# Antibody variants against a loop and helix surface of 4-oxalocrotonate tautomerase

The surface this antibody Fv covered on bacterial 4-oxalocrotonate tautomerase was assembled from separate stretches of the chain. Near the N-terminus, the end of a strand ran through a loop into a helix, and alongside lay another short helix and a loop bearing an aspartate. All structures and binding outcomes described here were computed rather than measured.

Target sequence: MPLLNIDMLRGKTPTENKKVLDAIHTAVVEAFEVPERDRYQILNLHDPSEMILLDTGLGFDRSDNQLVIRVTSKKRSEKQKQLFYKRVTERLLDECQIEPRDVMISIVENGDADWSFGYGEAQFLTGKL

Starting design: VH: QVQLQESGPGLVKPSETLSLTCTVSGFPVSEAHWHWVRQAPGKGLEWLGVIYADGSTKYNTPFTSRLTISVDTSKNQFSLKLSSVTAADTAVYYCARQEGYLELHWGQGTLVTVSS VL: EIVLTQSPDFQSVTPKEKVTITCRASQSIRNYLHWYQQKPDQSPKLLIKHASTLMSGIPSRFSGSGSGTDFTLTINSLEAEDAATYYCQQAFALPLTFGQGTKLEIK

This is the structural model for those sequences.
């Protein structure tokens, strides 16, 4: 059940934004093997004064297509995470012309008790999920 | 090729509402962010506001009480209304398309004179 | 709001010479600065985006440099058609703001 926050600079059209969100979700499904209906995405758009993304000394510059994918998910294997990084960057390049140098990903793992999908219930603890 | 053409009355009386339309050709008005900028005679450029593709607006602070920017998707146009005008509102008014991150591509401009 | 101060306000220049126009921002805007050219009775035309990226179709005699608070537009070997007013614009935050302009005339 991954929850995604996608942070980008403001400038793309609604159609372009939709392509970005679709490409990311497809990569989540491929890498984490979740049902397609397990889609939880929040798009956050920023002015340049609100989103500063440097290179941590790795020697690459980012463009105006910079984006951050913040994932909250129950435990995923190292292989699944590495596959996600590969698939999402491939799809963002092919479908959205977003180069891999622009994509930053961070994953935070949590447990069954850390989710409530509604009604104040922990559906992983009740066994409904 | 995207083209922008401003239209509206060239003369407006004080205290009335200035109303301008920007006709967009070659691109859907719903698929971009659109700006209004003005230039008083012999003066610099003054940003008035933006309407985003999602229909939300942001106005420069001096104009928040008087300015309305709107979109008509059926005519592929966006418009400006500036209420309670004075002689200080005499300017060339430009519509502009935003590219990327606040890169502006301007229309031809239309002179609006506020005079009794 | 971010104030942009251009220098000089006016310059009379001999053809073929190098021209330098500066723009100073009241706070760091990183490289989010654009340069526009406005000829008499025309709308502004985008020359340079992001401080140094020359727009397609703009002659290579135009160049831009700088980051942070201090920016420069350079015209190498000025031509008569370059007589215009030049504006910097910050693209870092709303409201959009422009420099006051630099008018170039040909001697």
């Amino acid at each position: 059940m991954p929850l995604l926050n996608i942070d980008m600079l403001r400038g793309k059209t609604p159609t372009e934004n939709k392509k970005v969100l679709d490409a990311i979700h497809t990569a989540v499904v491929e890498a984490f093997e979740v049902p397609e209906r397990d889609r939880y995405q929040i798009l956050n758009l920023h002015d340049p004064s609100e989103m500063i993304l440097l290179d941590t000394g790795l020697g690459f510059d980012r463009s105006d297509n910079q984006l951050v994918i913040r994932v909250t998910s129950k435990k995923r294997s190292e292989k699944q995470k590495q596959l996600f990084y590969k698939r999402v960057t491939e799809r963002l390049l092919d479908e959205c012309q977003i180069e891999p140098r622009d994509v930053m990903i961070s994953i935070v793992e949590n447990g069954d008790a850390d989710w409530s999908f509604g009604y104040g219930e922990a559906q992983f603890l009740t066994g409904k999920l | 090729q995207v083209q922008l053409q401003e239209s509206g009355p060239g003369l407006v009386k004080p205290s009335e509402t200035l109303s301008l339309t920007c006709t967009v050709s070659g691109f859907p008005v719903s698929e971009a962010h659109w700006h209004w900028v003005r230039q008083a005679p012999g003066k610099g450029l003054e940003w008035l506001g933006v309407i985003y593709a999602d229909g939300s607006t942001k106005y420069n602070t001096p104009f928040t009480s008087r300015l309305t920017i709107s979109v008509d998707t059926s005519k592929n146009q966006f418009s400006l209304k500036l209420s309670s005008v004075t002689a200080a509102d005499t300017a060339v008014y430009y519509c502009a398309r935003q590219e990327g991150y606040l890169e502006l591509h301007w229309g031809q401009g239309t002179l609006v004179t506020v005079s009794s | 709001e971010i104030v942009l101060t251009q220098s000089p306000d006016f310059q009379s220049v001999t053809p073929k010479e190098k021209v330098t126009i500066t723009c100073r921002a009241s706070q760091s805007i990183r490289n989010y600065l654009h340069w526009y050219q406005q000829k008499p009775d025309q709308s502004p035309k985008l020359l340079i985006k992001h401080a140094s990226t020359l727009m397609s179709g703009i002659p290579s005699r135009f160049s831009g440099s700088g980051s942070g608070t201090d920016f420069t537009l350079t015209i190498n070997s000025l031509e008569a058609e370059d007589a215009a007013t030049y504006y910097c614009q910050q693209a870092f935050a709303l409201p959009l703001t422009f420099g006051q302009g630099t008018k170039l005339e040909i001697k």

Antibody residues carry the prefix H: for the heavy chain or L: for the light chain, and target residues have no prefix. Numbering is sequential along each chain and follows no antibody scheme.

In the starting model, the heavy chain covered the N-terminal stretch, with H:Y52 against R10, H:H33 against G11, and H:E31 and H:A53 against P14. H:Y101 reached from this stretch across to D64. The light chain met D64 through L:H50 and covered the short helix at P48 and S49 with L:Y32 and L:F92.

## 1. H:E31L

In the H:E31L variant, the predicted interaction with the target was greatly weakened. The original glutamate, in CDR-H1, rested against P14 and hydrogen-bonded to T15. Leucine offered a hydrocarbon surface for the proline but no side-chain partner for the threonine, and the variant could not be placed reliably on the target. The missing polar group was a plausible cause, and the starting design was kept.

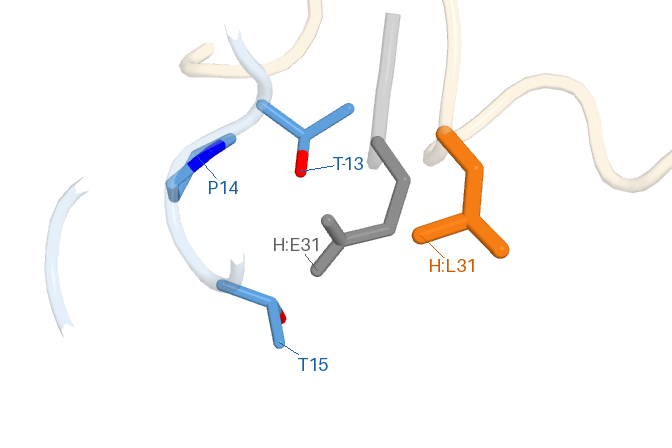
Close-up of H:E31L, with the old side chain in gray, the new one in orange, and target residues T13, P14 and T15 in blue. Each close-up shows one of several predicted models, with close polar atoms joined by dashes; the discussion ignores those that don't recur across predictions.

## 2. L:H50N

Under L:H50N, the interface was predicted to become weaker. This CDR-L2 histidine lay against D64 and formed a hydrogen bond with it. Asparagine can also donate hydrogen bonds, but it is shorter and has no ring, so it may have missed the carboxylate or covered it less well. The variant gave no dependable pose in which to check this, and the histidine stayed.

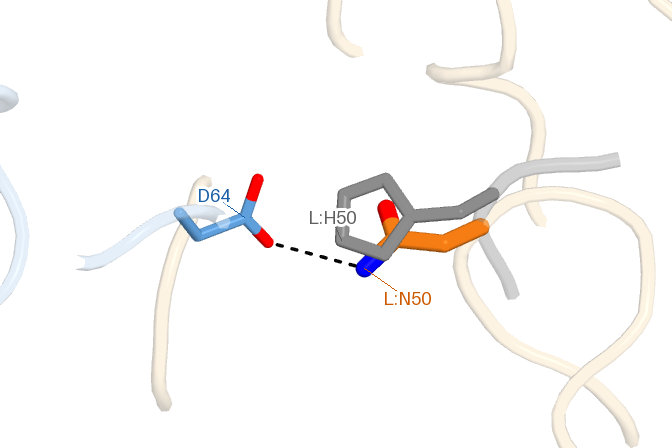
Close-up of L:H50N with target residue D64.

## 3. L:Y32F

Predicted binding with L:Y32F worsened. The CDR-L1 tyrosine leaned on P48, a common pairing of an aromatic ring with a proline. Phenylalanine kept the ring and lacked only the hydroxyl, yet its binding arrangement was uncertain. Since that hydroxyl had shown no hydrogen bond to the target, the contacts did not explain the loss. The tyrosine was retained.

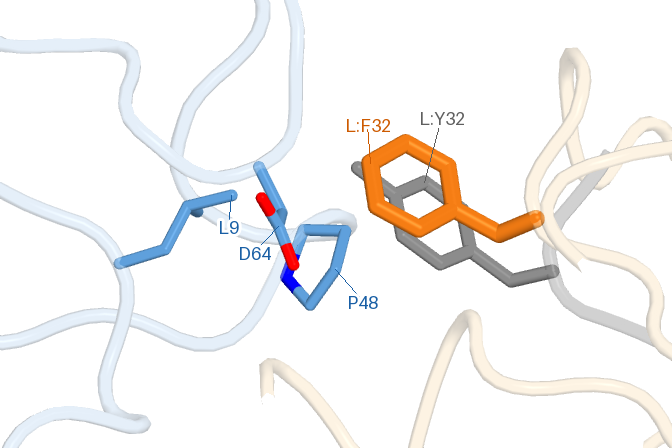
Close-up of L:Y32F with target residues L9, P48 and D64.

## 4. H:E31Y

Against the best design so far, still the starting one, the H:E31Y variant was predicted to be much the weaker binder. No trustworthy pose emerged to show what became of the glutamate's contacts with P14 and T15. Tyrosine can form hydrogen bonds, but its hydroxyl sits at the far end of a bulky, rigid ring. Taken with the leucine result, this suggested that the site needed a polar group on a less cumbersome side chain.

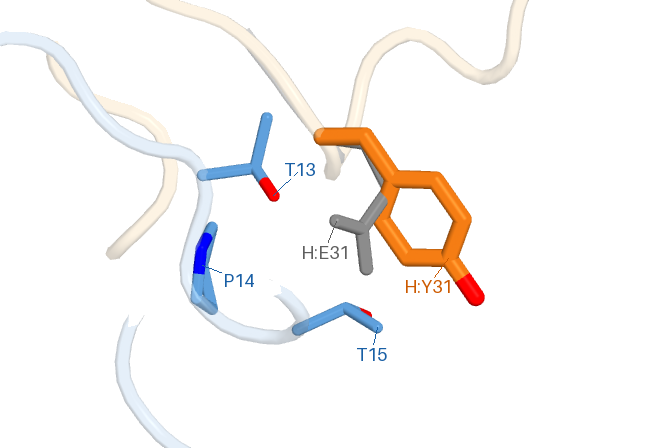
Close-up of H:E31Y, laid onto the earlier design's pose, with target residues T13, P14 and T15.

## 5. L:R30W

For L:R30W, the computed call was weaker binding. The arginine, in CDR-L1, sat at the rim of the interface and only grazed P48, M51 and I52. Those nonpolar neighbours could in principle have suited a tryptophan, but the variant did not settle into a well-defined complex. The arginine's faint contacts left it unclear whether lost charge or added bulk was responsible, and the mutation was dropped.

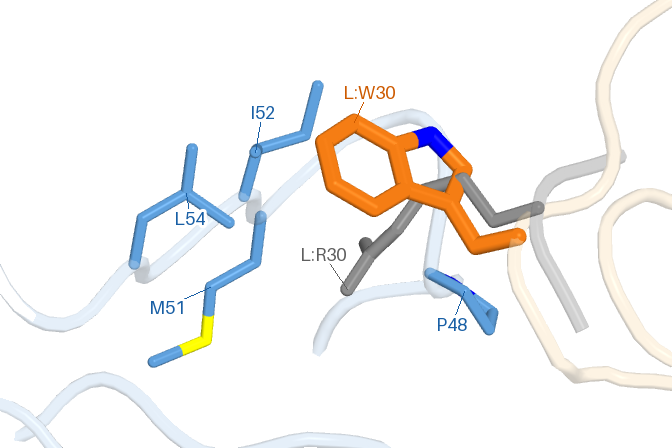
Close-up of L:R30W with target residues P48, M51, I52 and L54.

## 6. H:E31N

In the H:E31N variant, the modelled interaction with the target was preserved. Like glutamate, asparagine lay against P14 and hydrogen-bonded to T15, and it also reached the backbone of that threonine. A negative charge therefore seemed dispensable here. What glutamate and asparagine shared, and leucine and tyrosine lacked, was a polar group on a modest, nonaromatic side chain. With no clear gain, H:E31 remained.

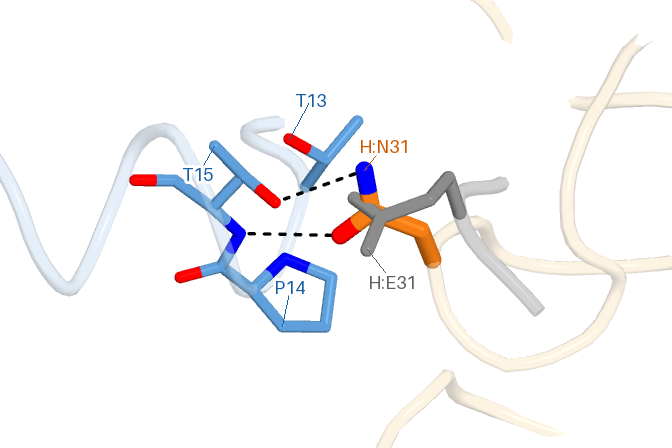
Close-up of H:E31N with target residues T13, P14 and T15.

## 7. H:Y101F

Under H:Y101F, the interface was expected to become neither stronger nor weaker. This CDR-H3 tyrosine contacted L9, R10, G11 and D64, and made a hydrogen bond to the D64 backbone. Phenylalanine kept the same neighbours while giving up that bond. The bond apparently contributed little, as can happen when water serves both partners about as well. The starting design was again kept.

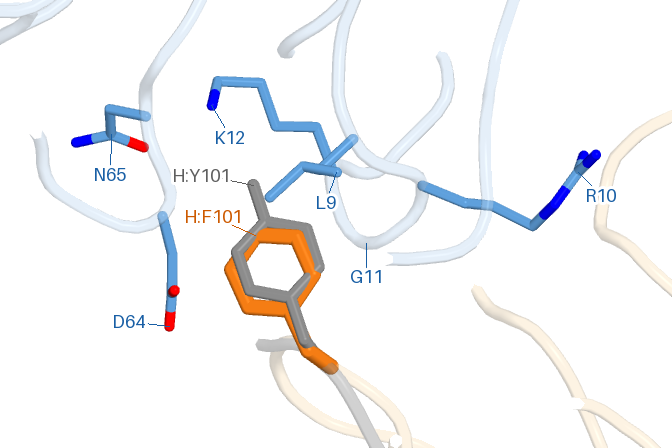
Close-up of H:Y101F with target residues L9, R10, G11 and D64.

## 8. L:L94K

Computed binding with L:L94K improved. The CDR-L3 leucine had made only glancing contact with D47, in the loop just before the short helix, and had nothing to offer its carboxylate. Lysine formed a salt bridge with it, and nearby L:F92 gained a backbone hydrogen bond to S49. Pairing the charges probably drove the improvement and may have helped seat the CDR against the helix. This variant became the best design so far.

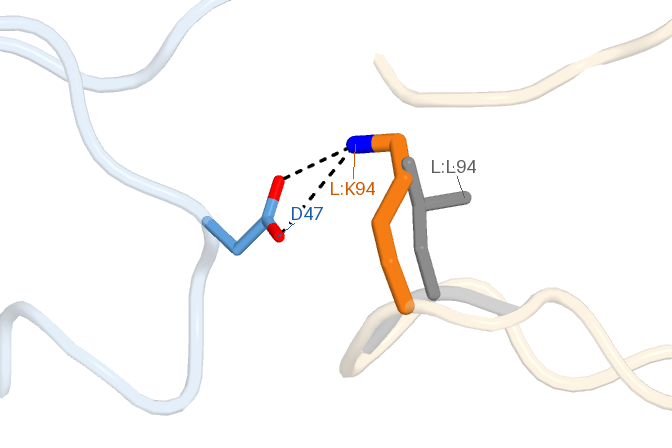
Close-up of L:L94K with target residue D47.

## 9. H:H33D

Compared with the design carrying L:L94K alone, the variant adding H:H33D was predicted to be the stronger binder. By this stage the CDR-H1 histidine only brushed R10 and K12, and the aspartate that replaced it made no persistent contact with the target. Direct contacts thus did not account for the gain. A negative charge near those basic residues might have helped at a distance, or a smaller side chain might have eased the fit. H:H33D was carried forward with L:L94K.

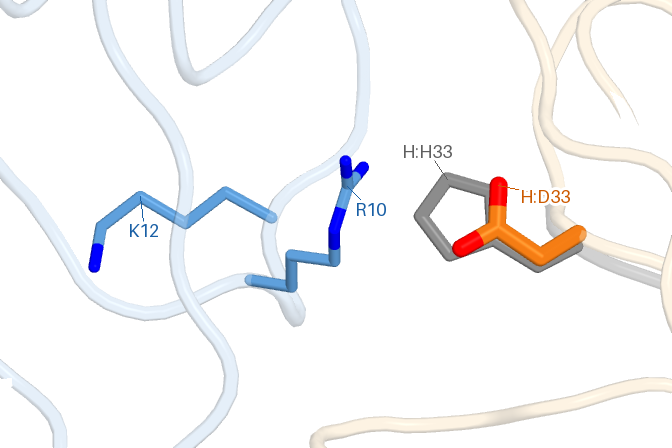
Close-up of H:H33D with target residues R10 and K12.

## 10. H:Y101I

For H:Y101I, the prediction was a large improvement over the best design so far. In that design the tyrosine had changed neighbours since the start, lying against R10, D47 and P48 and hydrogen-bonding to D47. Isoleucine instead nestled against L9, P48 and D64, while L:K94 gained close contact with D47.

The compact, branched side chain probably suited the nonpolar surfaces of L9 and P48 better than a ring did. Removing the tyrosine may also have left D47 more accessible to the lysine. H:Y101I joined the mutations carried forward.

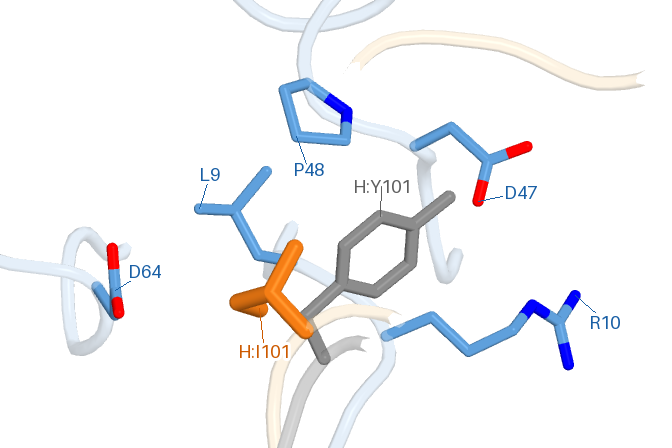
Close-up of H:Y101I with target residues L9, R10, D47, P48 and D64.

## 11. H:I101M

In the H:I101M variant, the predicted interaction was weakened. Methionine touched L9, P48 and D64 just as isoleucine had, and H:E31 even regained its contact with P14, so the identity of the partners did not explain the result. Shape may have mattered: methionine is unbranched and flexible, and generally gives up more freedom when held in place. Isoleucine stayed.

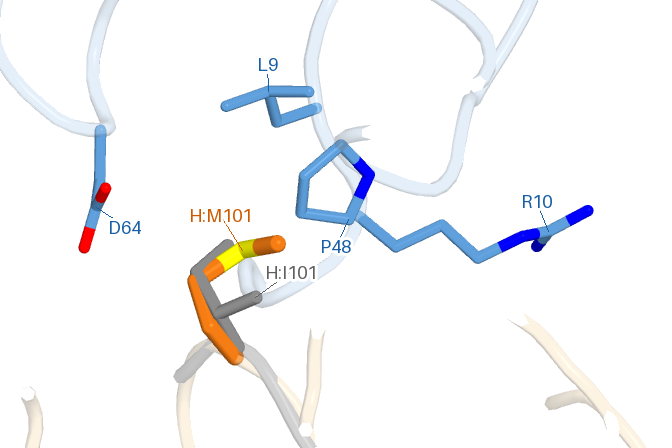
Close-up of H:I101M with target residues L9, R10, P48 and D64.

## 12. L:K94N

Under L:K94N, the modelled interface became weaker. Lysine had lain along D47 and formed a salt bridge with it, at the price of sitting near the similarly charged R10. Asparagine removed that repulsion but kept only a hydrogen bond to D47. The charge pair and close contact seemed to be worth more than relief from R10, and the lysine was retained.

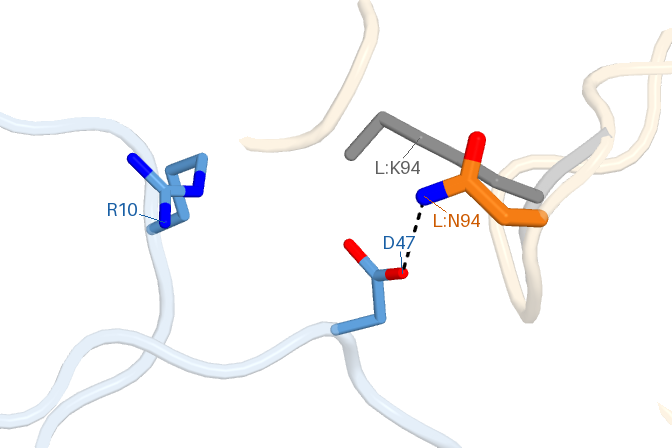
Close-up of L:K94N with target residues R10 and D47.

## 13. H:G100Y

Predicted binding with H:G100Y worsened. The CDR-H3 glycine had only skimmed R10 and G11. Tyrosine pressed against G11 and D64 and hydrogen-bonded to N65 and the D64 backbone, while H:E31 picked up contact with P14. These added interactions gave no reason for a loss. Glycine allows backbone conformations that other residues adopt poorly, so the substitution may have strained the loop next to H:I101. It was not kept.

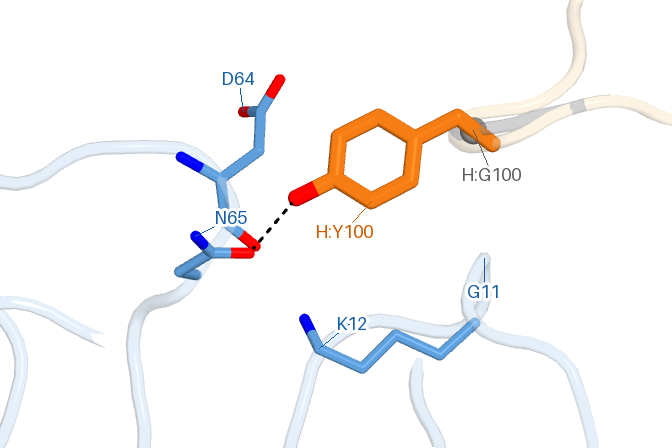
Close-up of H:G100Y with target residues G11, K12, D64 and N65.

## 14. L:K94H

Set against the best design so far, the L:K94H variant was expected to be the weaker binder. Histidine stayed against D47 and hydrogen-bonded to it through both side chain and backbone, but the salt bridge was gone. Elsewhere, H:E31 gained contact with P14 and lost a hydrogen bond to T13. Histidine is mostly uncharged at neutral pH, so this result, like that for asparagine, pointed to the value of a positive charge facing D47. Lysine again stayed.

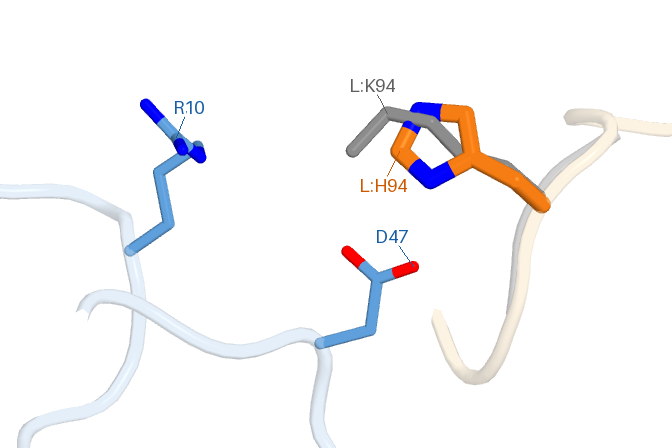
Close-up of L:K94H with target residues R10 and D47.

## 15. H:L102S

For H:L102S, the computed call was essentially unchanged binding. This CDR-H3 leucine had only a marginal contact with D47, and serine made no lasting contact at all. The unfavourable approach of L:K94 to R10 also disappeared, with no evident net benefit. The side chain at this position seemed to contribute little to the interface, and the mutation was not adopted.

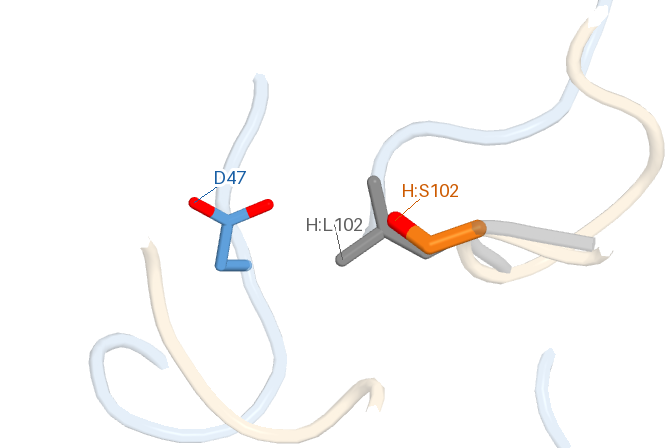
Close-up of H:L102S with target residue D47.

## The final design and what this target wants

The best design overall carried H:H33D, H:Y101I and L:L94K. Its predicted binding was far better than that of the starting design, and its interface was modelled with confidence.

Final design: VH: QVQLQESGPGLVKPSETLSLTCTVSGFPVSEADWHWVRQAPGKGLEWLGVIYADGSTKYNTPFTSRLTISVDTSKNQFSLKLSSVTAADTAVYYCARQEGILELHWGQGTLVTVSS VL: EIVLTQSPDFQSVTPKEKVTITCRASQSIRNYLHWYQQKPDQSPKLLIKHASTLMSGIPSRFSGSGSGTDFTLTINSLEAEDAATYYCQQAFAKPLTFGQGTKLEIK

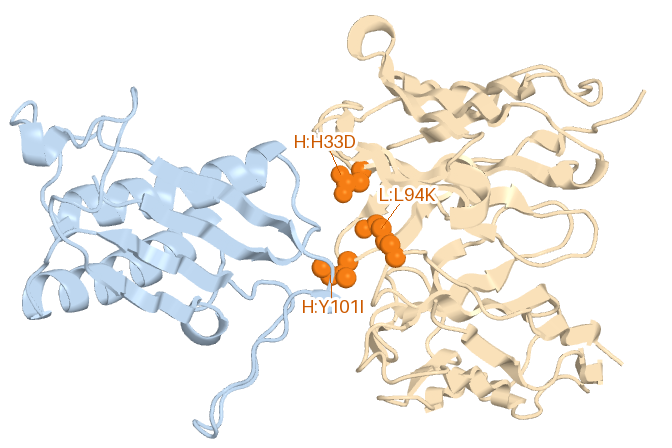
The whole final complex, with the target in pale blue, the binder in pale orange, and the side chains that differ from the start as orange spheres.

The predictions favoured a compact, branched hydrophobic residue at H:101 against L9, P48 and D64, and a positively charged one at L:94 paired with D47. At H:31 they favoured a modest polar side chain able to hydrogen-bond to T15, with glutamate and asparagine about equal. Aspartate was preferred to histidine at H:33, although it made no stable contact.

Around these positions, the models favoured keeping L:H50 on D64, L:Y32 on P48 and L:R30 at the rim, each judged against a single alternative. H:Y52 on R10, H:A53 on P14, and L:F92 on P48 and S49 completed the interface but were never varied, while H:102 tolerated serine.

The predictions argued against leucine or tyrosine at H:31, neutral residues at L:94, and methionine or a return to tyrosine at H:101. Large aromatics at H:100 and L:30 also fared poorly. On this surface, matching shape and charge appeared to matter more for predicted binding than simply adding contacts.